# Minibinder substitutions at a loop-rich site on a MIP18 family-like protein

A leucine sat just beyond two acidic residues in a loop of the target, placing a nonpolar side chain beside a patch of negative charge. The target was a MIP18 family-like domain-containing protein from Nitrospira, possibly a single domain of it, and the binder was a helical protein of 93 residues. Structures and outcomes were computed rather than measured, so experiments might show different effects on binding.

Target sequence: MITKEEVLDALRTVQDPELGQDLVGLDMIRDVQIEGDRVSFTVVLTTPACPLGMEFQERCEEAVRRLPGVRDVGITMSADVGSIDGV

Starting binder: PSPRMRAMIARDHREVQRLAIILARELRNPGAEVSDSLLRLASRTLRRSLERQGRRDLIRRLDDVERNVREPREIARGLVLIMKEAIRRYRNQ

Predicted structure:
């Protein structure tokens, strides 16, 4: 049975080349759902026109698809262009 | 500053902006834990940016946060406040 922690561990192999850290450590992975052999999640970008978006999607899909028992991977790309003023 | 130095400062600014957005997201979620690795990256990146721009007062503020604040979410809040001011100054220069 696929676990959320196994999915997150696989996603830790995907690096953000600008920041030099993995997407999980950057809190860019949200809403991990596991339904049988299907895994889905959201990748949250820092800008809506991020040039890395397609690369992240491809690398995340590859990483999760390697997990035993995973047949289908669904990725939603999202951007939070919100203000930092609320802090 | 030389063209090369200006380029490094611009890259620092972009990285600080991205990390400020990420930390602000963490802070908007009251139950979220702020990872130690994210805090270390944010602090190191901010310090490099401030040093390259000669922002001595902001470096002192960063030192104060690192010395005196222990709770991860409060460290993040302190970093974001310094980042916000650094971003404001970059835009106004």
């Amino acid at each position: 049975m696929i676990t959320k922690e196994e999915v997150l561990d696989a996603l830790r192999t995907v690096q953000d080349p600008e920041l030099g850290q993995d997407l999980v450590g950057l809190d860019m992975i949200r809403d991990v759902q596991i339904e049988g052999d299907r895994v889905s999640f959201t990748v949250v970008l820092t800008t809506p026109a991020c040039p890395l978006g397609m690369e992240f999607q491809e690398r995340c899909e590859e990483a999760v698809r390697r997990l035993p028992g995973v047949r289908d991977v669904g990725i939603t790309m999202s951007a939070d262009v919100g203000s930092i003023d609320g802090v | 500053p030389s063209p090369r130095m200006r380029a490094m400062i611009a890259r620092d600014h972009r990285e600080v902006q991205r990390l400020a957005i990420i930390l602000a997201r963490e802070l908007r979620n009251p139950g979220a834990e702020v990872s130690d690795s994210l805090l270390r990256l944010a602090s190191r990146t901010l310090r490099r940016s401030l040093e390259r721009q000669g922002r001595r007062d902001l470096i002192r503020r960063l030192d104060d946060v690192e010395r005196n604040v222990r709770e991860p979410r409060e460290i993040a809040r302190g970093l974001v406040l310094i980042m916000k001011e650094a971003i404001r100054r970059y835009r106004n220069q």

Binder helix 1 lay across that loop (target Asp16, Glu18 and Leu19) and ran past target Thr46 toward the C-terminal tail. Helix 2 met target Gln21, and helix 4 met the tail at Ile84, Asp85 and Val87. Each mutant was made from, and compared with, the current lead, meaning the best design up to that point.

## The loop after helix 1, and helix 4

Binder Pro30→Glu gave a much poorer predicted binder. Pro30 lay in a loop and had no stable contact with the target, yet the mutant could not be placed with confidence. Contacts did not explain this, although proline restricts the backbone and may have helped set the turn after helix 1.

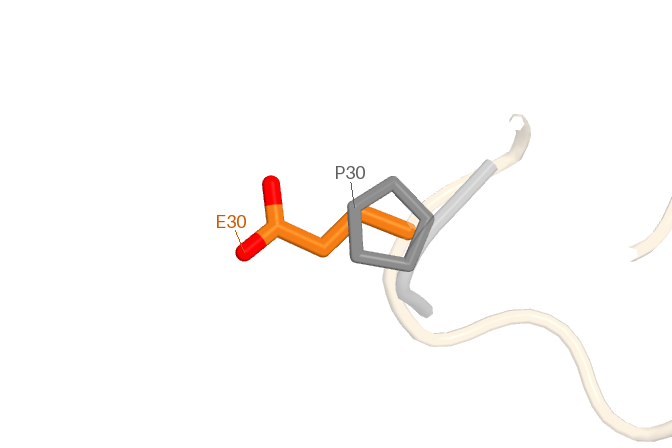
Pro30→Glu laid onto the earlier pose, with the old side chain gray and the new one orange; target residues, blue in these close-ups, are too distant to appear. Dashes in these pictures mark polar contacts in a single prediction; a bond that most other predictions lack is treated as absent in the text.

With Arg88→Glu in helix 4, the design was a better predicted binder and became the current lead. Neither side chain touched the target consistently. The charge reversal may have acted within the binder, but the interface offered no explanation.

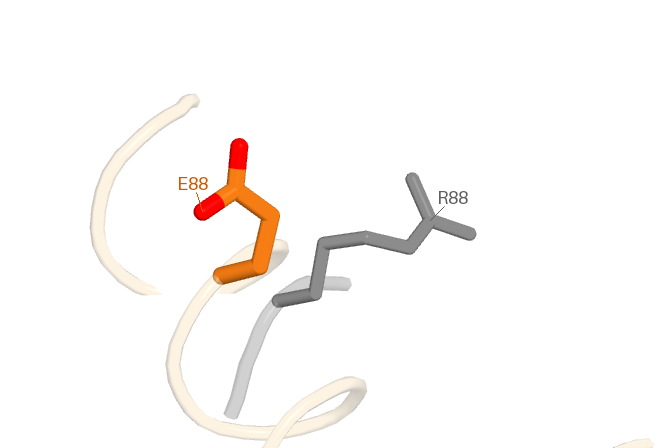
Arg88→Glu, with no target residue near enough to be drawn.

Binder Val80→Arg produced a far poorer predicted binder. Val80 had rested against target Val87, whereas the mutant had no reliable binding position. A long, charged side chain was probably a bad match for this compact nonpolar contact.

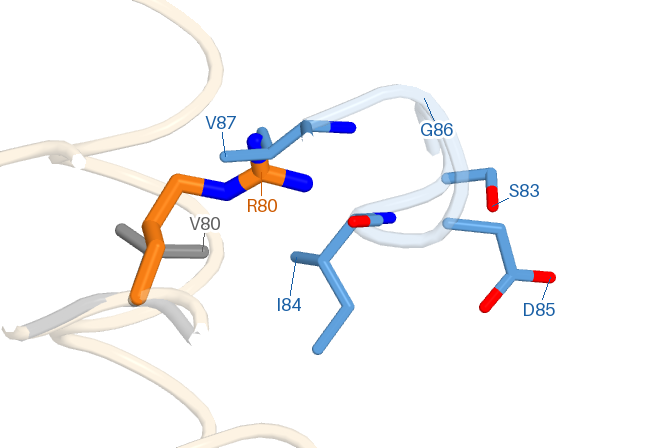
Val80→Arg laid onto the earlier pose, beside target Ser83, Ile84, Asp85, Gly86 and Val87.

## Helix 1 at the acidic loop and Thr46

The mutant combining binder Arg18→Met and Leu27→Gln was a much poorer predicted binder. Arg18 had formed salt bridges with target Asp16 and Glu18, packed against target Leu19 and Thr46, and hydrogen-bonded to Thr46. Leu27 had leaned on target Val87. No dependable complex emerged. Methionine lacks arginine's charge and hydrogen-bond donors, a plausible cause, but the two substitutions could not be separated here.

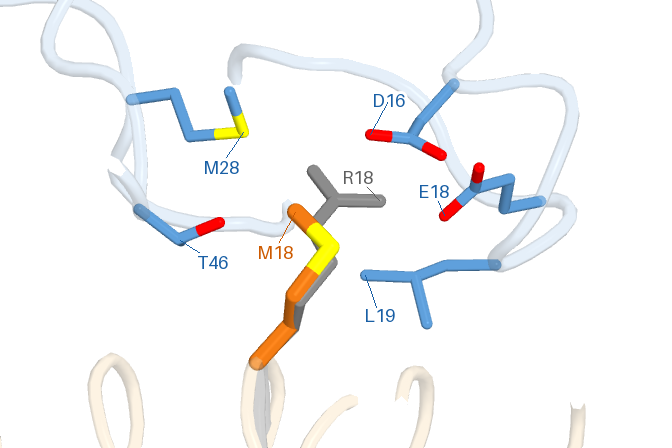
Arg18→Met laid onto the earlier pose, with target Asp16, Glu18, Leu19, Met28 and Thr46.

Binder Glu15→Gln yielded a better predicted binder, which took over as the current lead. Glutamine kept the contact with target Leu19 and also lay against target Glu18. Exchanging a carboxylate for a neutral amide of similar size probably eased repulsion from the acidic loop.

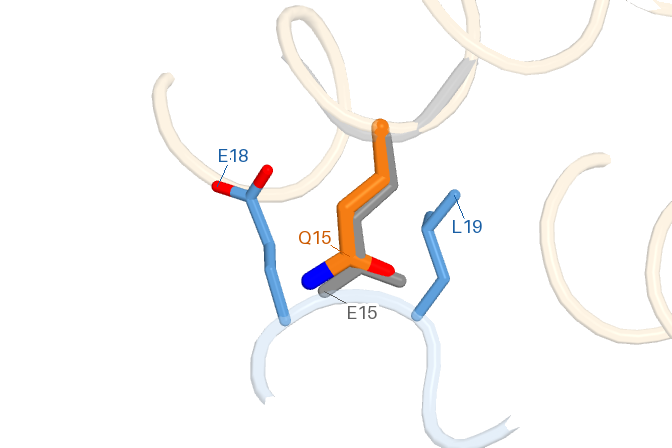
Glu15→Gln next to target Glu18 and Leu19.

Binder Ile21→Arg made the design a poorer predicted binder. In the current lead, Ile21 packed against target Thr46; arginine lay against Gly82 instead. Binder Arg18 also lost its packing on Thr46, Ala20 its contact with target Ile84, and Arg25 its salt bridge with target Asp80. The longer side chain appeared to unsettle its neighbors along the helix.

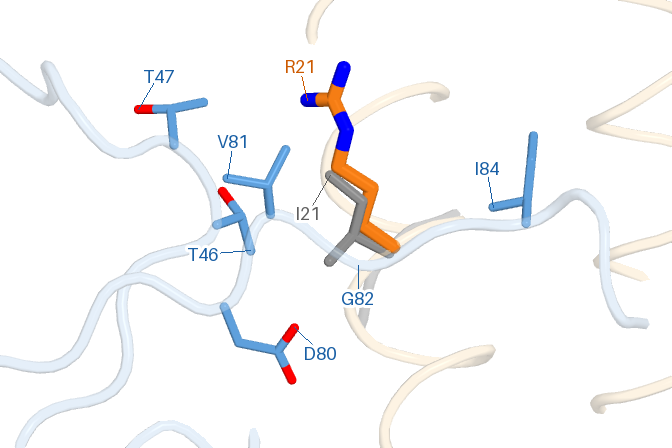
Ile21→Arg among target Thr46, Thr47, Asp80, Val81, Gly82 and Ile84.

The single substitution Arg18→Tyr left a far poorer predicted binder. The salt bridges to target Asp16 and Glu18 were no longer possible, and the binder's placement became uncertain. Tyrosine can pack and donate a hydrogen bond but is neutral, so this result, like the methionine one, suggested a need for positive charge here.

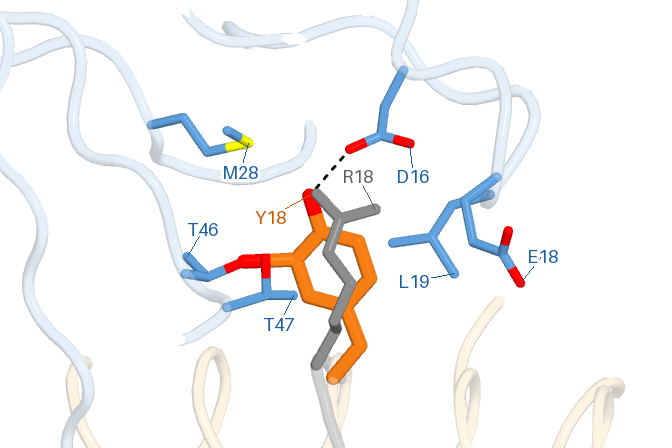
Arg18→Tyr with target Asp16, Glu18, Leu19, Met28, Thr46 and Thr47.

## Helix 4 and the target's tail

Binder Leu81→Trp resulted in a poorer predicted binder. Leucine had only grazed target Val87, and tryptophan made no lasting target contact, although binder Ala24 now reached Val87. The large ring added nothing at the interface and may have crowded the binder's own helices.

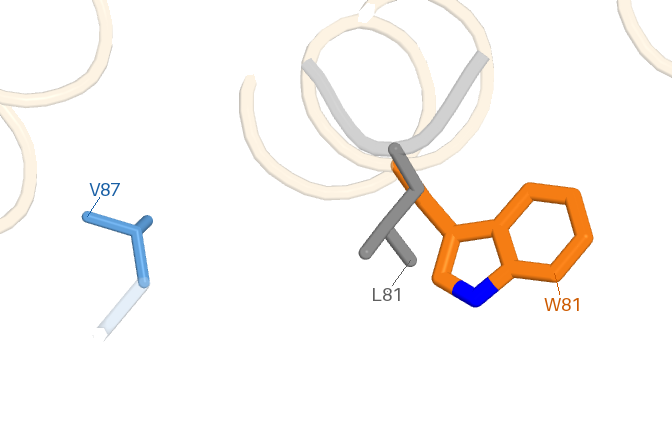
Leu81→Trp near target Val87.

After binder Arg77→His, the design was neither a better nor a poorer predicted binder, and the current lead was retained. Both residues packed against target Val87, while binder Leu27 lost its packing there. This contact did not appear to require arginine's length or charge.

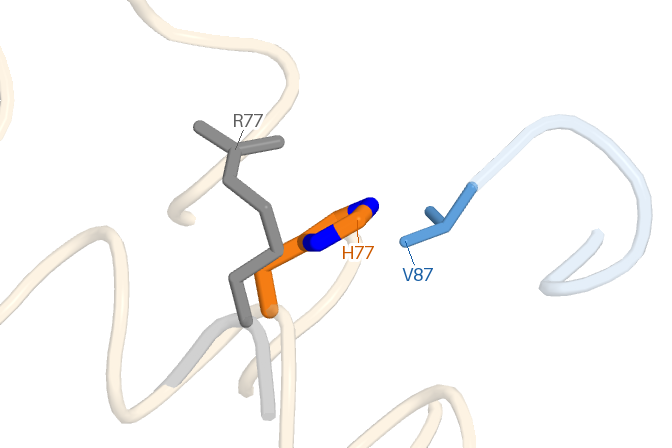
Arg77→His beside target Val87.

Binder Arg91→Glu gave an essentially equivalent predicted binder and was not carried forward. Neither residue engaged the target in a sustained way. The benefit seen at position 88 was therefore unlikely to reflect a general preference for a less positive binder.

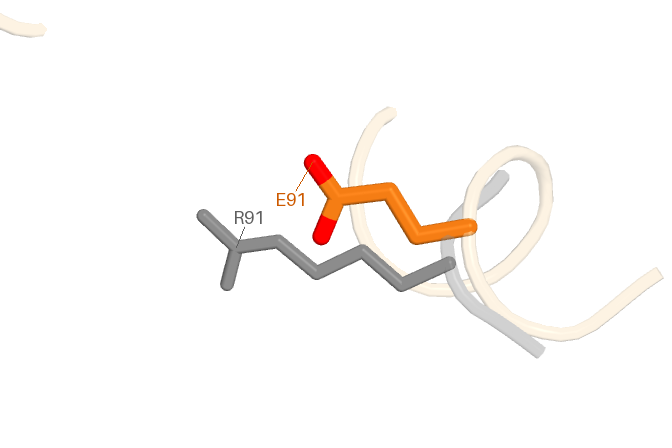
Arg91→Glu, with no target residue within drawing range.

## The middle of helix 1 and its surroundings

With binder Arg25→Met, the mutant was a poorer predicted binder. Although close to the like charge of target Arg30, Arg25 had packed against target Val44 and Asp80, formed a salt bridge with Asp80 and hydrogen-bonded to the Asp27 backbone. Methionine kept only the Val44 contact. Binder Arg28 lost its own bridge to Asp80, and new contacts, including a salt bridge from binder Glu26 to target Arg30, evidently did not compensate.

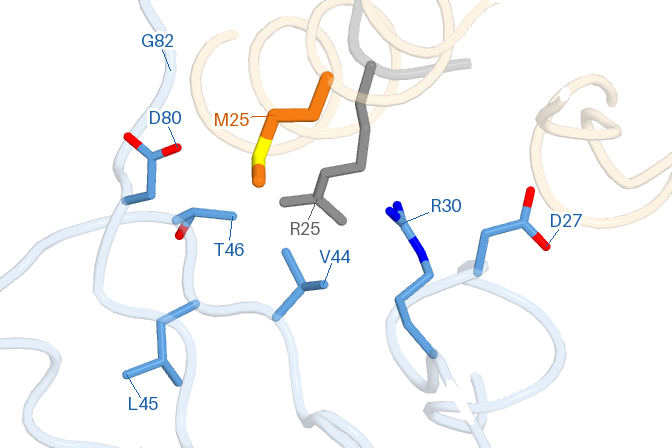
Arg25→Met with target Asp27, Arg30, Val44, Leu45, Thr46, Asp80 and Gly82.

Pairing binder Arg25→Asn with Val80→Ile also produced a poorer predicted binder. The short asparagine merely brushed target Arg30 and Gly82, while isoleucine preserved the packing on target Val87. Binder Arg28 again lost its salt bridge, and Leu27 its packing on Val87. The loss of reach at position 25 was the likelier cause, though isoleucine was not tested alone.

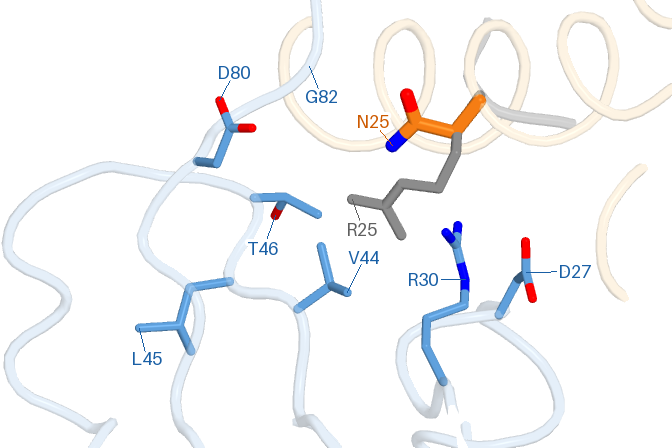
Arg25→Asn with target Asp27, Arg30, Val44, Leu45, Thr46, Asp80 and Gly82.

Binder Ser37→Tyr together with Leu81→Phe gave a much poorer predicted binder. In helix 2, serine had hydrogen-bonded to target Gln21, which tyrosine scarcely reached. Phenylalanine, like leucine, had only marginal contact with target Val87. Both the lost bond and aromatic bulk at position 81 could have contributed.

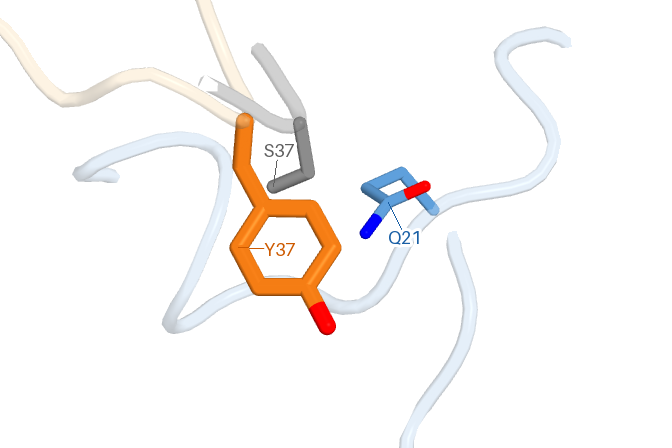
Ser37→Tyr beside target Gln21.

A single change, binder Leu19→Ser, made a far poorer predicted binder. The binder's leucine had packed against the target's own Leu19, and serine hardly touched it. Despite a new hydrogen bond from binder Arg25 to the backbone of target Leu26, the result suggested that nonpolar cover of the loop leucine was important.

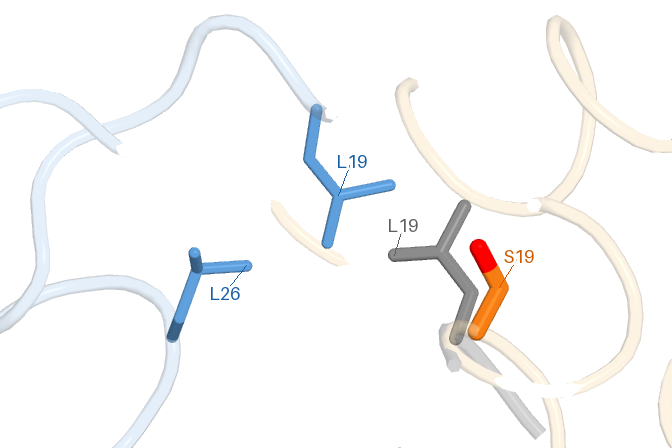
Binder Leu19→Ser facing target Leu19 and Leu26.

Binder Arg25→Lys led to a much poorer predicted binder. Lysine hydrogen-bonded to the backbone of target Asp80 and lay against Val81 and Gly82, but arginine's contacts with Val44 and Asp27 were gone, as were the salt bridges from positions 25 and 28. Charge alone was thus insufficient. All the replacements at position 25 pointed to arginine's long, flat-tipped side chain, which can pack while donating hydrogen bonds in several directions.

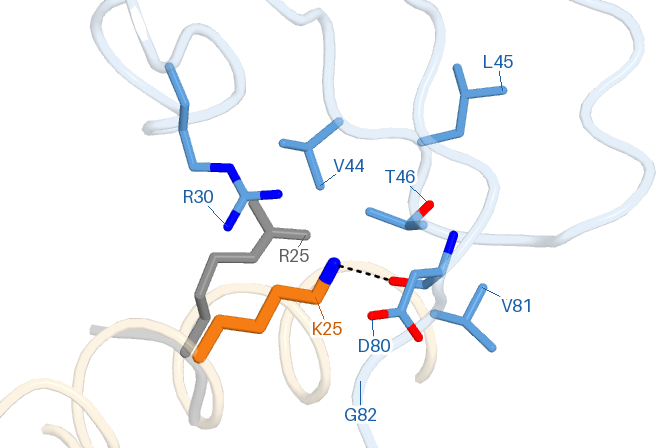
Arg25→Lys with target Arg30, Val44, Leu45, Thr46, Asp80, Val81 and Gly82.

The combination of binder Ile21→Phe and Ile22→Val was a poorer predicted binder. Both isoleucines had packed against target Thr46. Phenylalanine met target Ile84 instead, and the shorter valine retained only the contact with target Leu26. Reduced packing around Thr46 may have outweighed binder Arg25's new salt bridge to target Asp27, but neither substitution was isolated.

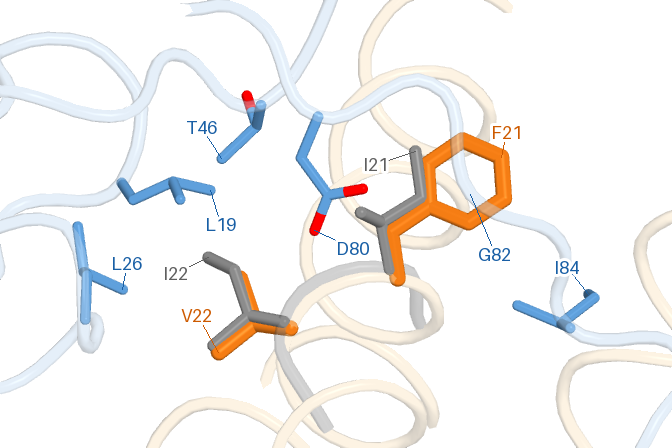
Ile21→Phe and Ile22→Val with target Leu19, Leu26, Thr46, Asp80, Gly82 and Ile84.

## The edges of the helix 1 contact

Binder Glu26→Leu combined with Arg28→His gave a better predicted binder, and both were carried into the current lead. Glu26 had sat against the like charge of target Asp27; leucine kept that contact without the repulsion. Histidine gave up arginine's salt bridge to target Asp80 and hydrogen bond to the Ser83 backbone, only skimming the tail.

Meanwhile, binder Ile21 gained packing on target Val81, and Arg25 left target Asp27 and Asp80 to hydrogen-bond with the backbones of Leu45 and Val81. The Asp80 salt bridges were therefore dispensable in this setting. Relief of repulsion was a plausible source of the gain, but the credit could not be assigned to either substitution.

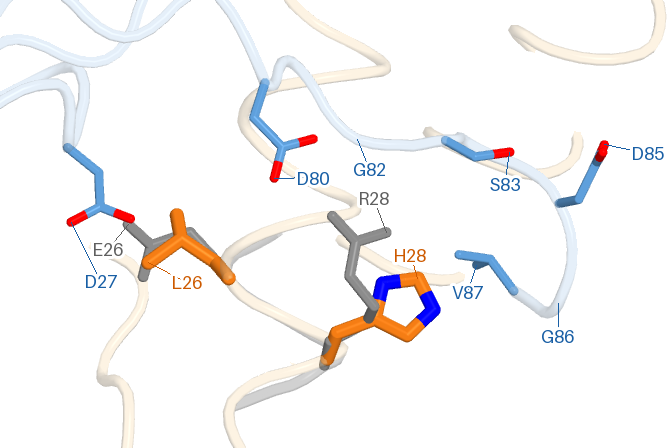
Arg28→His and Glu26→Leu with target Asp27, Asp80, Gly82, Ser83, Asp85, Gly86 and Val87.

Introducing binder Gln15→Ile and Leu26→Gln yielded a poorer predicted binder. Isoleucine still packed against target Glu18 and Leu19, and glutamine gained a hydrogen bond to target Asp27. However, binder Arg14 lost its packing on Glu18, and Ser37 its hydrogen bond to target Gln21. A rigid, branched residue may have suited the acidic loop less well, though either substitution could have been responsible.

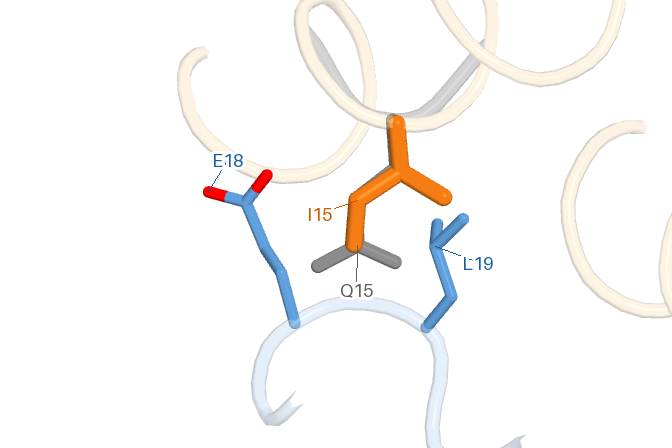
Gln15→Ile next to target Glu18 and Leu19.

Binder Leu27→Arg made the mutant a poorer predicted binder. Leucine and arginine alike made only glancing contact with target Val87, and binder Leu81 gained packing there. These contacts did not account for the decline.

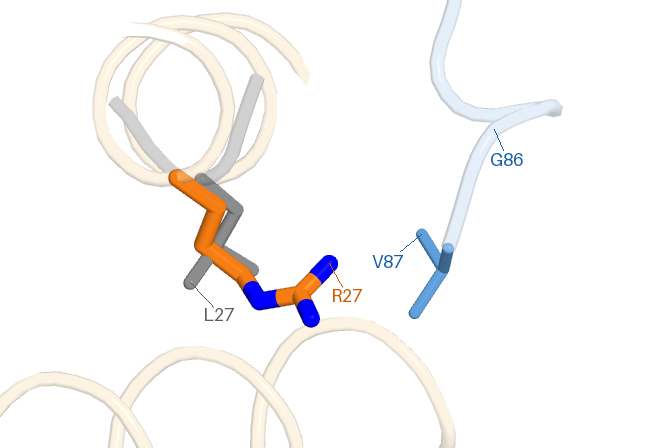
Leu27→Arg near target Gly86 and Val87.

## The whole interface

The best design carried Glu15→Gln, Glu26→Leu, Arg28→His and Arg88→Glu. It was a far better predicted binder than the starting design, and its interface was modelled with confidence.

Final binder: PSPRMRAMIARDHRQVQRLAIILARLLHNPGAEVSDSLLRLASRTLRRSLERQGRRDLIRRLDDVERNVREPREIARGLVLIMKEAIERYRNQ

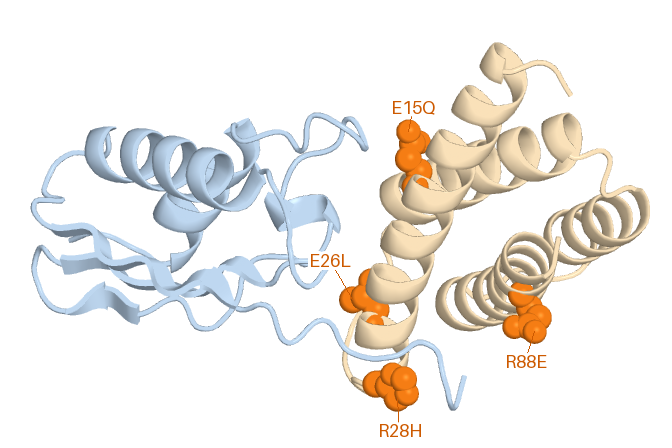
The final complex, with the target pale blue, the binder pale orange and side chains that differ from the start shown as orange spheres.

The predictions favored an interface carried mainly by helix 1. They called for arginine at binder position 18 to bridge target Asp16 and Glu18, leucine at 19 to cover target Leu19, and arginine at 25 to pack on target Val44 and reach nearby backbone. Isoleucines at 21 and 22 suited the surface formed by target Leu26, Thr46 and Val81. Supporting contacts came from a small polar residue at 37 facing target Gln21 and a compact nonpolar one at 80 facing target Val87. Binder Arg14 and Lys84 also contacted the target but were never varied.

Neutral side chains were preferred beside the target's acidic residues at binder position 15 and, less certainly, 26. Away from the interface, the predictions favored Pro30 and Glu88. They argued against arginine at 21, 27 or 80, aromatic bulk at 81, a small polar residue at 19, and treating lysine as a stand-in for Arg25.